# A nanobody against the helices and loops of Cgi121

The site considered here, on the EKC/KEOPS complex subunit Cgi121 of Schizosaccharomyces pombe, mixed hydrophobic side chains with charged residues and exposed backbone. A binder had to cover the nonpolar surface without leaving the neighbouring polar groups short of partners. All structures were computed, and each change in binding described below was a prediction rather than a measurement.

Target sequence: MILPLFPETQVHVFVYENVSNCAAIHEQLISQNPIYDYAFLDAATILYKKQVYSAIIRALEDRRDEQMKTKTIHSEVILSLSPKTEISSAFRQFSMTKKSKNIVVVKIDSKLTEEEEFERLDKLVEGNRVEFSDEELQKLIDFKVLKKNYKLDPSTLENPLASILSSIALRGYS

Starting nanobody (VHH): QVQLVESGGGLVQAGGSLRLSCAASGRTFSDYTMAWFRRAPGKEREFVAAITTSGDSTFYTDSVKGRFTISRDHAKNTVSLQMNSLRPEDTAVYYCAAESYDFGTPSEYDYWGQGTRVTVSA

In silico complex, binder last:
């Protein structure tokens, strides 16, 4: 997929449920295996497609404007999901851990079609791919985690999208 | 910032043991994932072992699993690599490294020591 404001940047997003090898993936990340150069997110923290796209757009804007706080675009996506600027908090809150069961995987600057990137990723992730859709994401979310991560109260939990997107867009201006 | 200083390298015969140590100074040691990397002559630097901030998890490259043990001591601000059953192919300069956040992308180790040489003779 190509975002209109970033016509030279190909982005792919995949969702996996019932992942059995998050600990093995985590090991590969710690050892800097370049084959694993993705952003691996815990699906328990992601409710909407627009949540992910807003974080991607924010990361790409910060790269364009030379305002990135992390070293890679994939790490910047993870930071950009957070309403706060603290890098370590963002990673603890949104990243896949060895205990995660469902994941969202983001590839930015892909030189592959979606089908080709999927074939590569499917060799790395032991789980069931599902559609990247609000319908599937809503099955995987943990609302207690969502409420905590974005400081949502009961009135915003009925319509949390605007509050979440504002938190991502306005980070650092409040 | 953290500064890292390795020690404990040297010459050892195959089958022998060495214990490497990495002393950390500067800001809070407990905020960092600590790792050992090595560079053999004519090769690129490769991952050896890592230990998470809490010490709950350790990771090893396949060629050292069962032979090497990484540990950390928060009171002394040190990370250690106990190397047993050493082989000539373990000959390398060993580097201590630190990363300040744990993660959903390939790790970025920001802080590095100068390295300590390990030579394993046949």
């Amino acid at each position: 997929m190509i975002l209109p404001l970033f016509p030279e940047t190909q982005v792919h997003v995949f969702v996996y449920e019932n992942v059995s090898n998050c600990a093995a993936i985590h090991e590969q990340l710690i050892s800097q295996n370049p084959i694993y150069d993705y952003a691996f997110l815990d699906a328990a923290t992601i409710l909407y497609k627009k949540q992910v796209y807003s974080a991607i757009i924010r990361a790409l804007e910060d790269r364009r404007d030379e305002q990135m706080k992390t070293k890679t675009i994939h790490s910047e996506v993870i930071l950009s999901l957070s309403p706060k600027t603290e890098i370590s908090s963002a990673f603890r809150q949104f990243s896949m851990t060895k205990k995660s069961k469902n994941i969202v995987v983001v590839k930015i600057d892909s030189k592959l079609t979606e089908e080709e990137e999927f074939e590569r990723l499917d060799k790395l992730v032991e789980g069931n791919r599902v559609e990247f859709s609000d319908e599937e994401l809503q099955k995987l979310i943990d609302f207690k985690v969502l409420k905590k991560n974005y400081k949502l109260d009961p009135s915003t939990l009925e319509n949390p999208l605007a509050s979440i997107l504002s938190s991502i867009a306005l980070r650092g201006y409040s | 910032q953290v500064q890292l200083v390795e020690s404990g390298g040297g010459l050892v015969q195959a089958g022998g043991s060495l214990r490497l140590s990495c002393a950390a100074s500067g800001r809070t040691f407990s905020d960092y994932t600590m790792a050992w990397f090595r560079r053999a002559p004519g090769k690129e630097r490769e991952f050896v072992a890592a230990i998470t901030t809490s010490g709950d998890s350790t990771f090893y490259t396949d060629s050292v699993k069962g032979r090497f043990t990484i540990s950390r001591d928060h009171a002394k601000n040190t990370v250690s690599l106990q190397m047993n059953s050493l082989r000539p192919e373990d000959t390398a300069v060993y580097y201590c490294a630190a990363e300040s956040y744990d993660f959903g992308t390939p790790s970025e180790y920001d802080y590095w020591g100068q390295g300590t040489r390990v030579t394993v003779s046949a």

Residues were numbered sequentially along each chain, not by an antibody scheme. Each trial mutated the working design, the best binder up to that point, and was compared with it.

## The CDR3 contact surface and the neighbouring loops

Trial 1 changed Thr105 to Phe in CDR3, and the modelled interaction became weaker. The threonine had rested against target Ala39, His74 and Ser75, whereas the mutant could not be placed reliably. An aromatic ring may have needed more room than this spot offered. The starting design was retained.

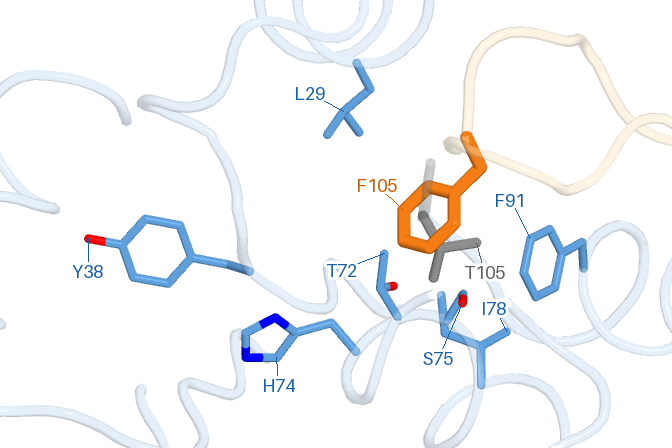
Thr105 to Phe near target His74, Ser75 and Ile78, with the old binder overlaid on the new pose, the old side chain gray, the new one orange and target residues blue. In every panel, a dashed line is a polar contact in that particular model; the text counts only contacts that most of the models share.

Trial 2 combined Thr33 to Leu in CDR1 with Thr53 to Trp in CDR2, and predicted affinity was lower. Neither threonine had made a stable target contact, and the mutant's binding position was uncertain, so the contacts did not explain the result. Both mutations were dropped.

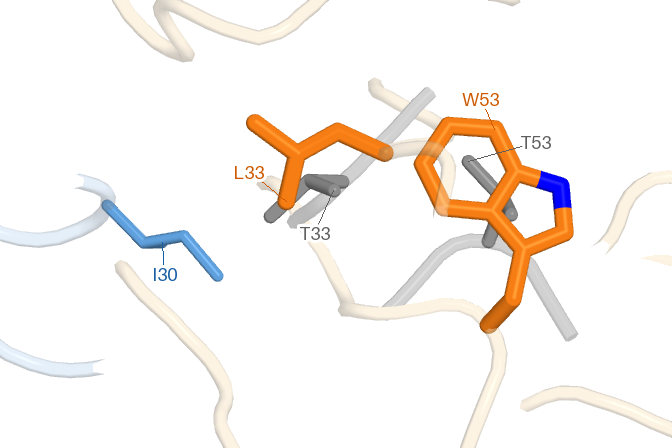
Thr33 to Leu and Thr53 to Trp, with target Ile30.

In trial 3, Thr53 to Pro gave a slight predicted gain. Neither residue engaged the target consistently. Proline restricts the backbone and might have steadied CDR2, although no contact demonstrated this. The variant became the working design.

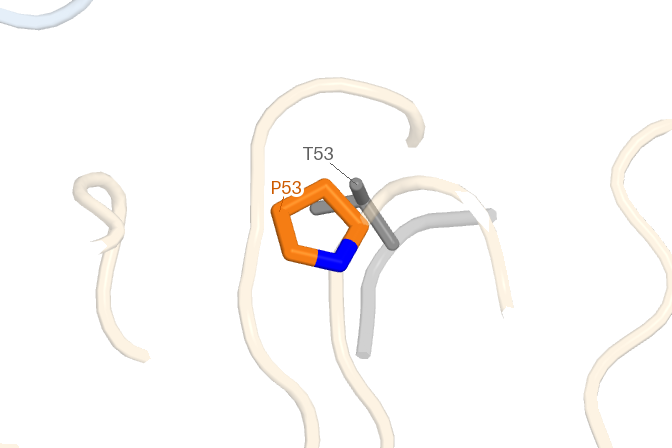
Thr53 to Pro, with no target residue near enough to be drawn.

Trial 4 paired Pro53 to Trp with Ser54 to Glu, leaving predicted affinity about the same. Both CDR2 positions had lacked steady contacts; now Trp53 grazed target Arg92 and Glu54 formed a salt bridge with target Lys98. Binder Asp31 and Ser100 also engaged that arginine. Losses elsewhere, including the salt bridge from binder Lys65 to target Glu27, may have offset these additions. The pair was not kept.

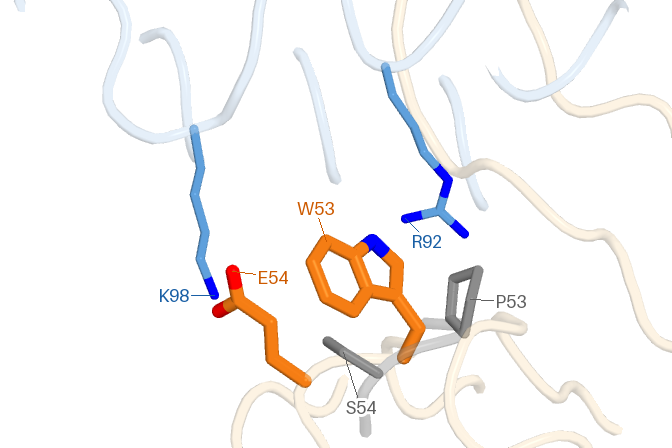
Ser54 to Glu and Pro53 to Trp, with target Arg92 and Lys98.

## CDR3 beside the target's Leu29 to Asp37 segment

Trial 5 joined Pro53 to Trp with Pro106 to Leu, and the modelled interaction grew stronger. Trp53 lay against target Arg92, plausibly because an indole suits arginine's flat, cationic end. Leu106 kept the proline's contacts with target Leu29, Tyr36 and Asp37 and added Gln32. The backbone hydrogen bond to target Ser95 shifted from binder Gly104 to Phe103. Neither mutation could be credited alone, and both were carried forward.

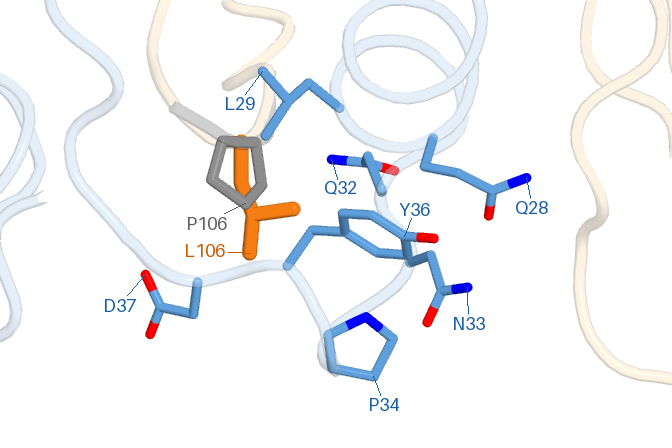
Pro106 to Leu beside target Leu29, Gln32, Tyr36 and Asp37.

Leu106 to Pro and Ser107 to Gly, in trial 6, produced a large predicted loss. Ser107 had touched target Ile30 and hydrogen-bonded through its backbone to target Leu29 and Gln32. The mutant had no dependable placement. Because proline at 106 had been accommodated earlier, suspicion fell on glycine, whose flexibility could have loosened this stretch, but its effect was not isolated. The working design stood.

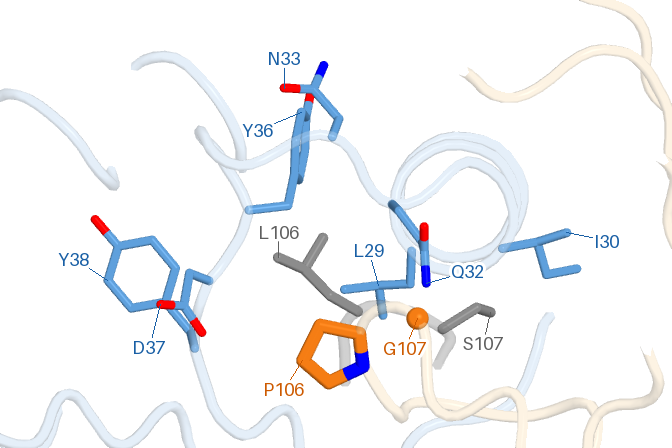
Leu106 to Pro and Ser107 to Gly, with target Leu29, Ile30, Gln32 and Tyr36.

Trial 7 made Thr105 to His together with Leu106 to Pro, and predicted affinity was far lower. Thr105 had fitted among target Ala39, His74, Ser75 and Ile78, but no trustworthy complex emerged after mutation. As in trial 1, a ring at 105 may have been too large, although removing the leucine could also have contributed. Neither change was adopted.

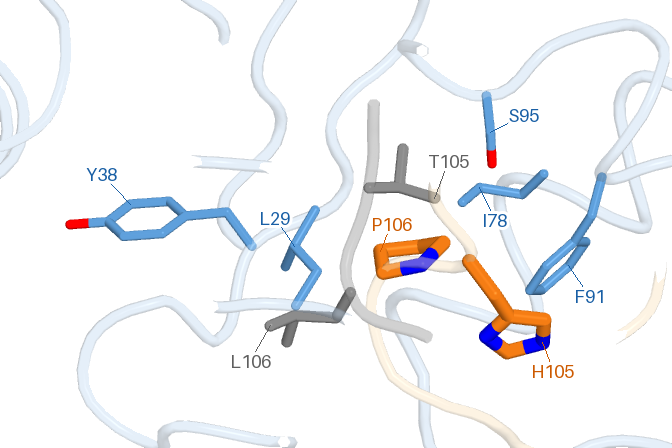
Leu106 to Pro and Thr105 to His near target Leu29, Tyr38, Ile78 and Phe91, with the old binder overlaid on the new pose.

## The three CDRs across the wider interface

Trial 8 introduced Arg27 to Phe in CDR1 and Phe103 to Met in CDR3, for a predicted gain. Binder position 27 had no persistent target contact before or after. Met103 preserved the phenylalanine's packing against target His26, Met96 and Thr97 and its backbone hydrogen bond to Ser95, while binder Asp31 gained a salt bridge with target Arg92. Flexible methionine may have fitted better, but the contacts did not establish which mutation mattered. Both entered the working design.

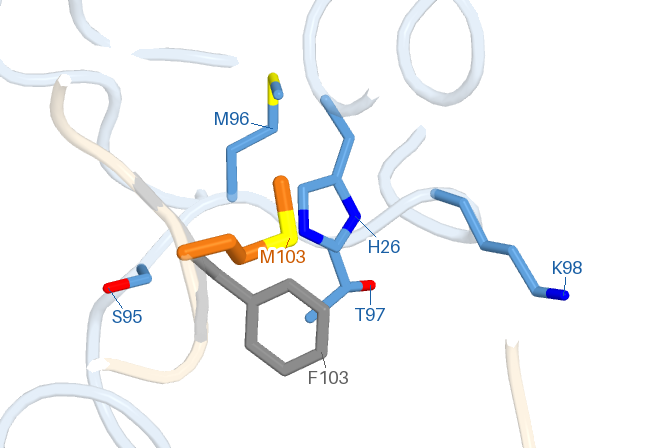
Phe103 to Met among target His26, Ser95, Met96 and Thr97.

Trial 9 combined Gly55 to Asp, Glu99 to Ala, Leu106 to Phe and Ser107 to Thr, and predicted affinity was higher. In CDR2, Asp55 made a new salt bridge with target Lys98. In CDR3, Thr107 kept the serine's contacts and added a hydrogen bond to the backbone of target Leu29. Phe106 left target Leu29, Tyr36 and Asp37 to lie along Gln32, Asn33 and Pro34, and position 99 still had no steady partner.

Elsewhere, binder Asp102 gained contacts with target His26 and Ile30, while binder Asp110 lost its salt bridge with target Lys71. The added polar bonds were a plausible cause, though individual contributions were unresolved. All four mutations were kept.

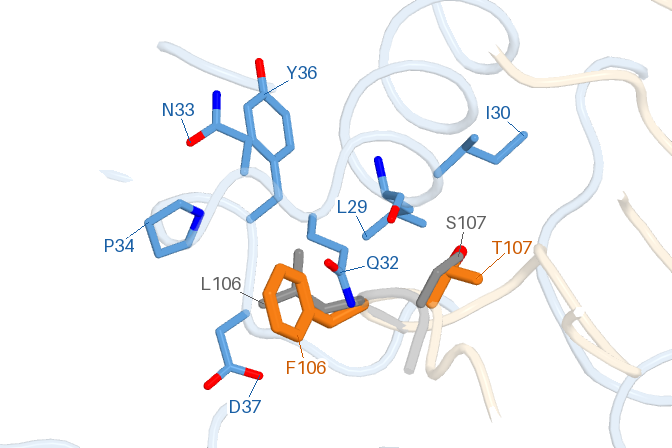
Leu106 to Phe and Ser107 to Thr, with target Leu29, Ile30, Gln32, Asn33 and Pro34.

With Gly104 to Phe and Glu108 to Tyr in trial 10, the modelled interaction became much weaker. Gly104 had made a backbone-to-backbone hydrogen bond with target Phe40; the phenylalanine instead pressed against target His26 and Ser95 to Thr97. Tyr108 still touched target Lys71 but lacked the glutamate's hydrogen bonds to Lys71, Thr72 and Ser75. The bridge from binder Asp55 to target Lys98 also disappeared. Extra packing apparently could not replace these polar bonds, and the variant was discarded.

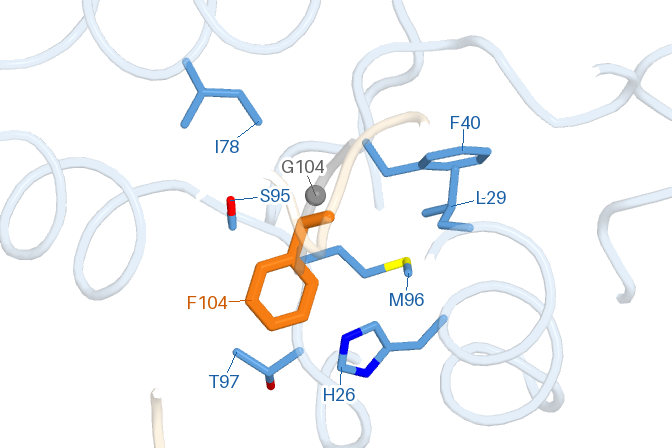
Gly104 to Phe near target His26, Phe40, Ser95, Met96 and Thr97.

Trial 11 changed only Phe106 to Pro and yielded a predicted gain. Proline gave up target Asn33 and Pro34, kept Gln32 and recovered Leu29, Tyr36 and Asp37, although binder Thr105 lost some packing. The compact ring may have suited this surface better than phenylalanine while also constraining the loop. This result made proline alone a less likely explanation for trials 6 and 7. Pro106 was carried forward.

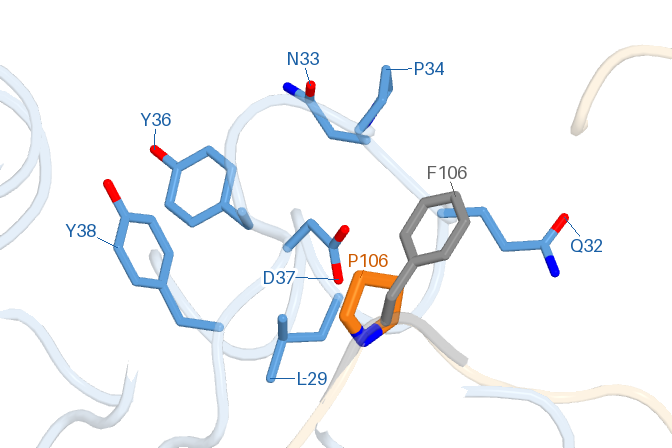
Phe106 to Pro beside target Leu29, Gln32, Asn33, Pro34, Tyr36 and Asp37.

## The surfaces around target His26, Lys98 and Phe91

In trial 12, Met103 to Trp left the modelled interaction essentially unchanged. Tryptophan retained target His26, Met96 and Thr97, reached Cys22 and Lys98, and hydrogen-bonded to His26. However, binder Ser57 lost its hydrogen bond to target Lys98, and framework Phe59 lost contact with target His26. The larger ring seemed to gain contacts at its neighbours' expense. Methionine stayed.

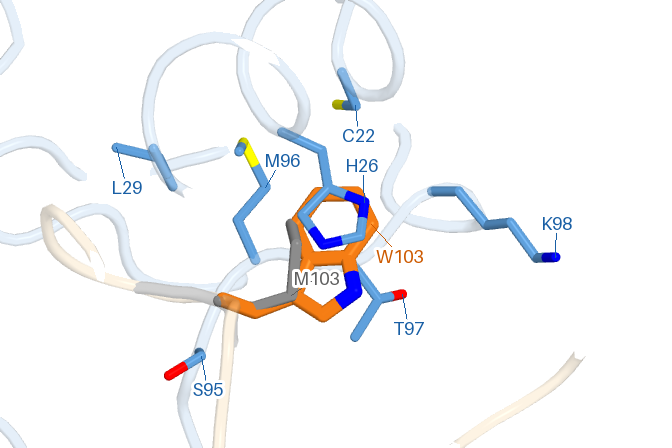
Met103 to Trp among target Cys22, His26, Met96, Thr97 and Lys98.

Trial 13 coupled Ser57 to Asp in CDR2 with Thr107 to Val in CDR3, and predicted affinity fell. Asp57 replaced a hydrogen bond to target Lys98 with a salt bridge. Val107 kept the bonds made by its own backbone and touched target Ile30, but had no hydroxyl for the additional bond to Leu29. That loss may have mattered, and a second acid may have added little at a lysine already paired with binder Asp55. Both mutations were set aside.

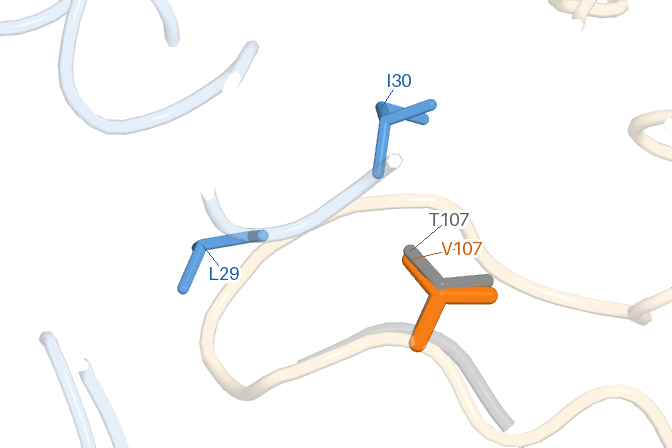
Thr107 to Val, with target Leu29 and Ile30.

Met103 to Leu, tested alone in trial 14, resulted in a predicted loss. Leucine still met target His26 and Thr97 but exchanged Met96 for Ser95. Framework contacts from Phe37 to target Gln32 and from Lys65 to target Glu27 also vanished. Phenylalanine, methionine and tryptophan had all reached target Met96, suggesting that the shorter, branched leucine fitted less well. The working design kept Met103.

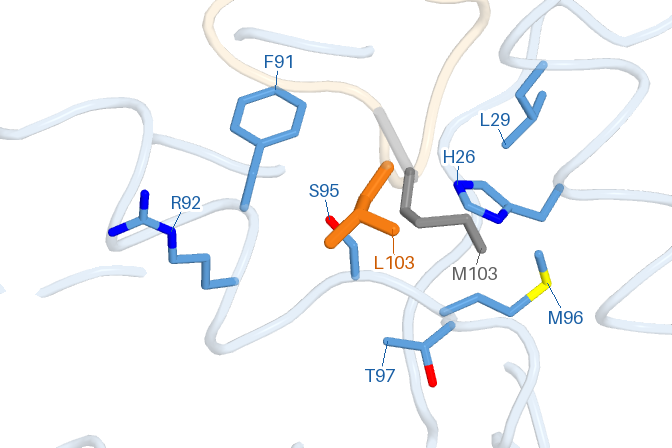
Met103 to Leu near target His26, Ser95, Met96 and Thr97.

Trial 15 paired Tyr101 to Trp with Thr107 to Val, with no clear change in predicted affinity. Tyr101, in CDR3, had covered target Ile87, Ser88 and Phe91, whereas tryptophan touched only Phe91. Valine again gave up the hydroxyl's hydrogen bond, this time packing against both Leu29 and Ile30 of the target. Nonpolar contact may have compensated, but the two effects could not be separated. Neither mutation was retained.

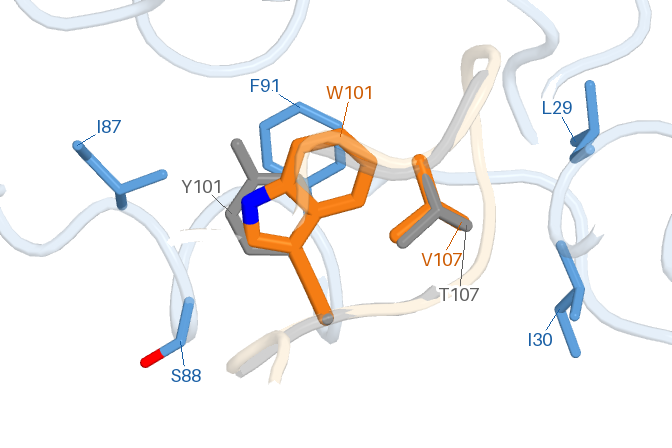
Thr107 to Val and Tyr101 to Trp, with target Leu29, Ile30, Ile87, Ser88 and Phe91.

Trial 16 brought together Ser57 to Asp, Tyr101 to Trp and Thr107 to Val, and predicted binding stayed about level. Asp57 formed a salt bridge with target Lys98, Trp101 kept target Ser88 and Phe91 but not Ile87, and Val107 made the same exchange as in trial 15. Binder Asp31 gained a salt bridge with target Arg92 as Trp53 lost its packing there. Comparison with trial 13 suggested that Trp101 offset the other two mutations, though the contacts did not show how. The working design was unchanged.

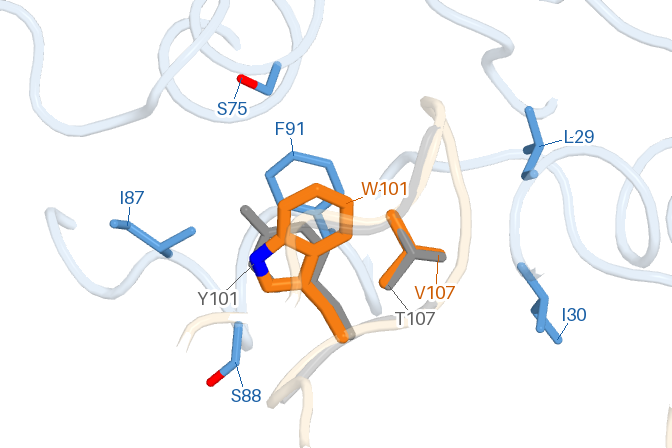
Thr107 to Val and Tyr101 to Trp, with target Leu29, Ile30, Ser75, Ser88 and Phe91.

## The interface as a whole

The best design overall came from trial 11, and its predicted binding was far stronger than that of the starting nanobody, with a confidently modelled interface. It carried Arg27 to Phe, Thr53 to Trp, Gly55 to Asp, Glu99 to Ala, Phe103 to Met and Ser107 to Thr. Position 106 had returned to proline.

Final sequence: QVQLVESGGGLVQAGGSLRLSCAASGFTFSDYTMAWFRRAPGKEREFVAAITWSDDSTFYTDSVKGRFTISRDHAKNTVSLQMNSLRPEDTAVYYCAAASYDMGTPTEYDYWGQGTRVTVSA

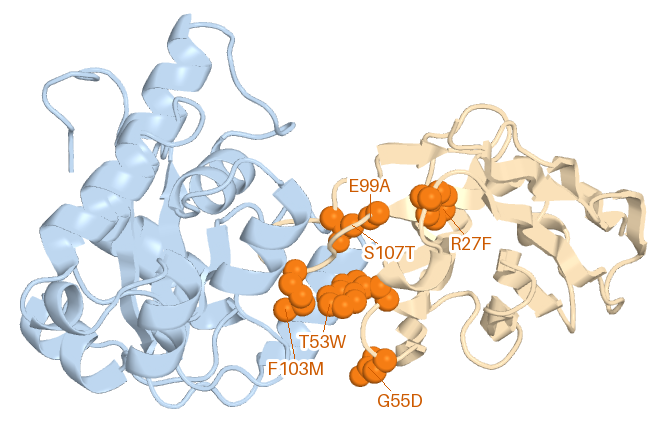
The whole final complex, with the target pale blue, the binder pale orange and side chains that differ from the start as orange spheres.

The predictions favored a closely fitted CDR3 that satisfied the target's exposed backbone. This meant an aromatic residue at 101 against target Phe91, a hydrophobic side chain at 103 long enough to reach target Met96, glycine at 104 opposite target Phe40, and a small residue at 105. Proline was preferred to phenylalanine at 106, while Thr107 and Glu108 supplied hydrogen bonds to the backbone of target Leu29 and Lys71. Around this core, the favored design placed Trp53 on target Arg92, an acid at 55 beside target Lys98, and framework phenylalanines against target Ile30 and its neighbours, although the CDR2 choices were supported only in combinations.

The predictions disfavored leucine at 103 and phenylalanine at 105, along with the combinations containing Leu33, His105, Gly107, or Phe104 with Tyr108. Added bulk or charge generally brought no predicted benefit when it came at the cost of the hydrogen bonds holding CDR3 to the target's backbone.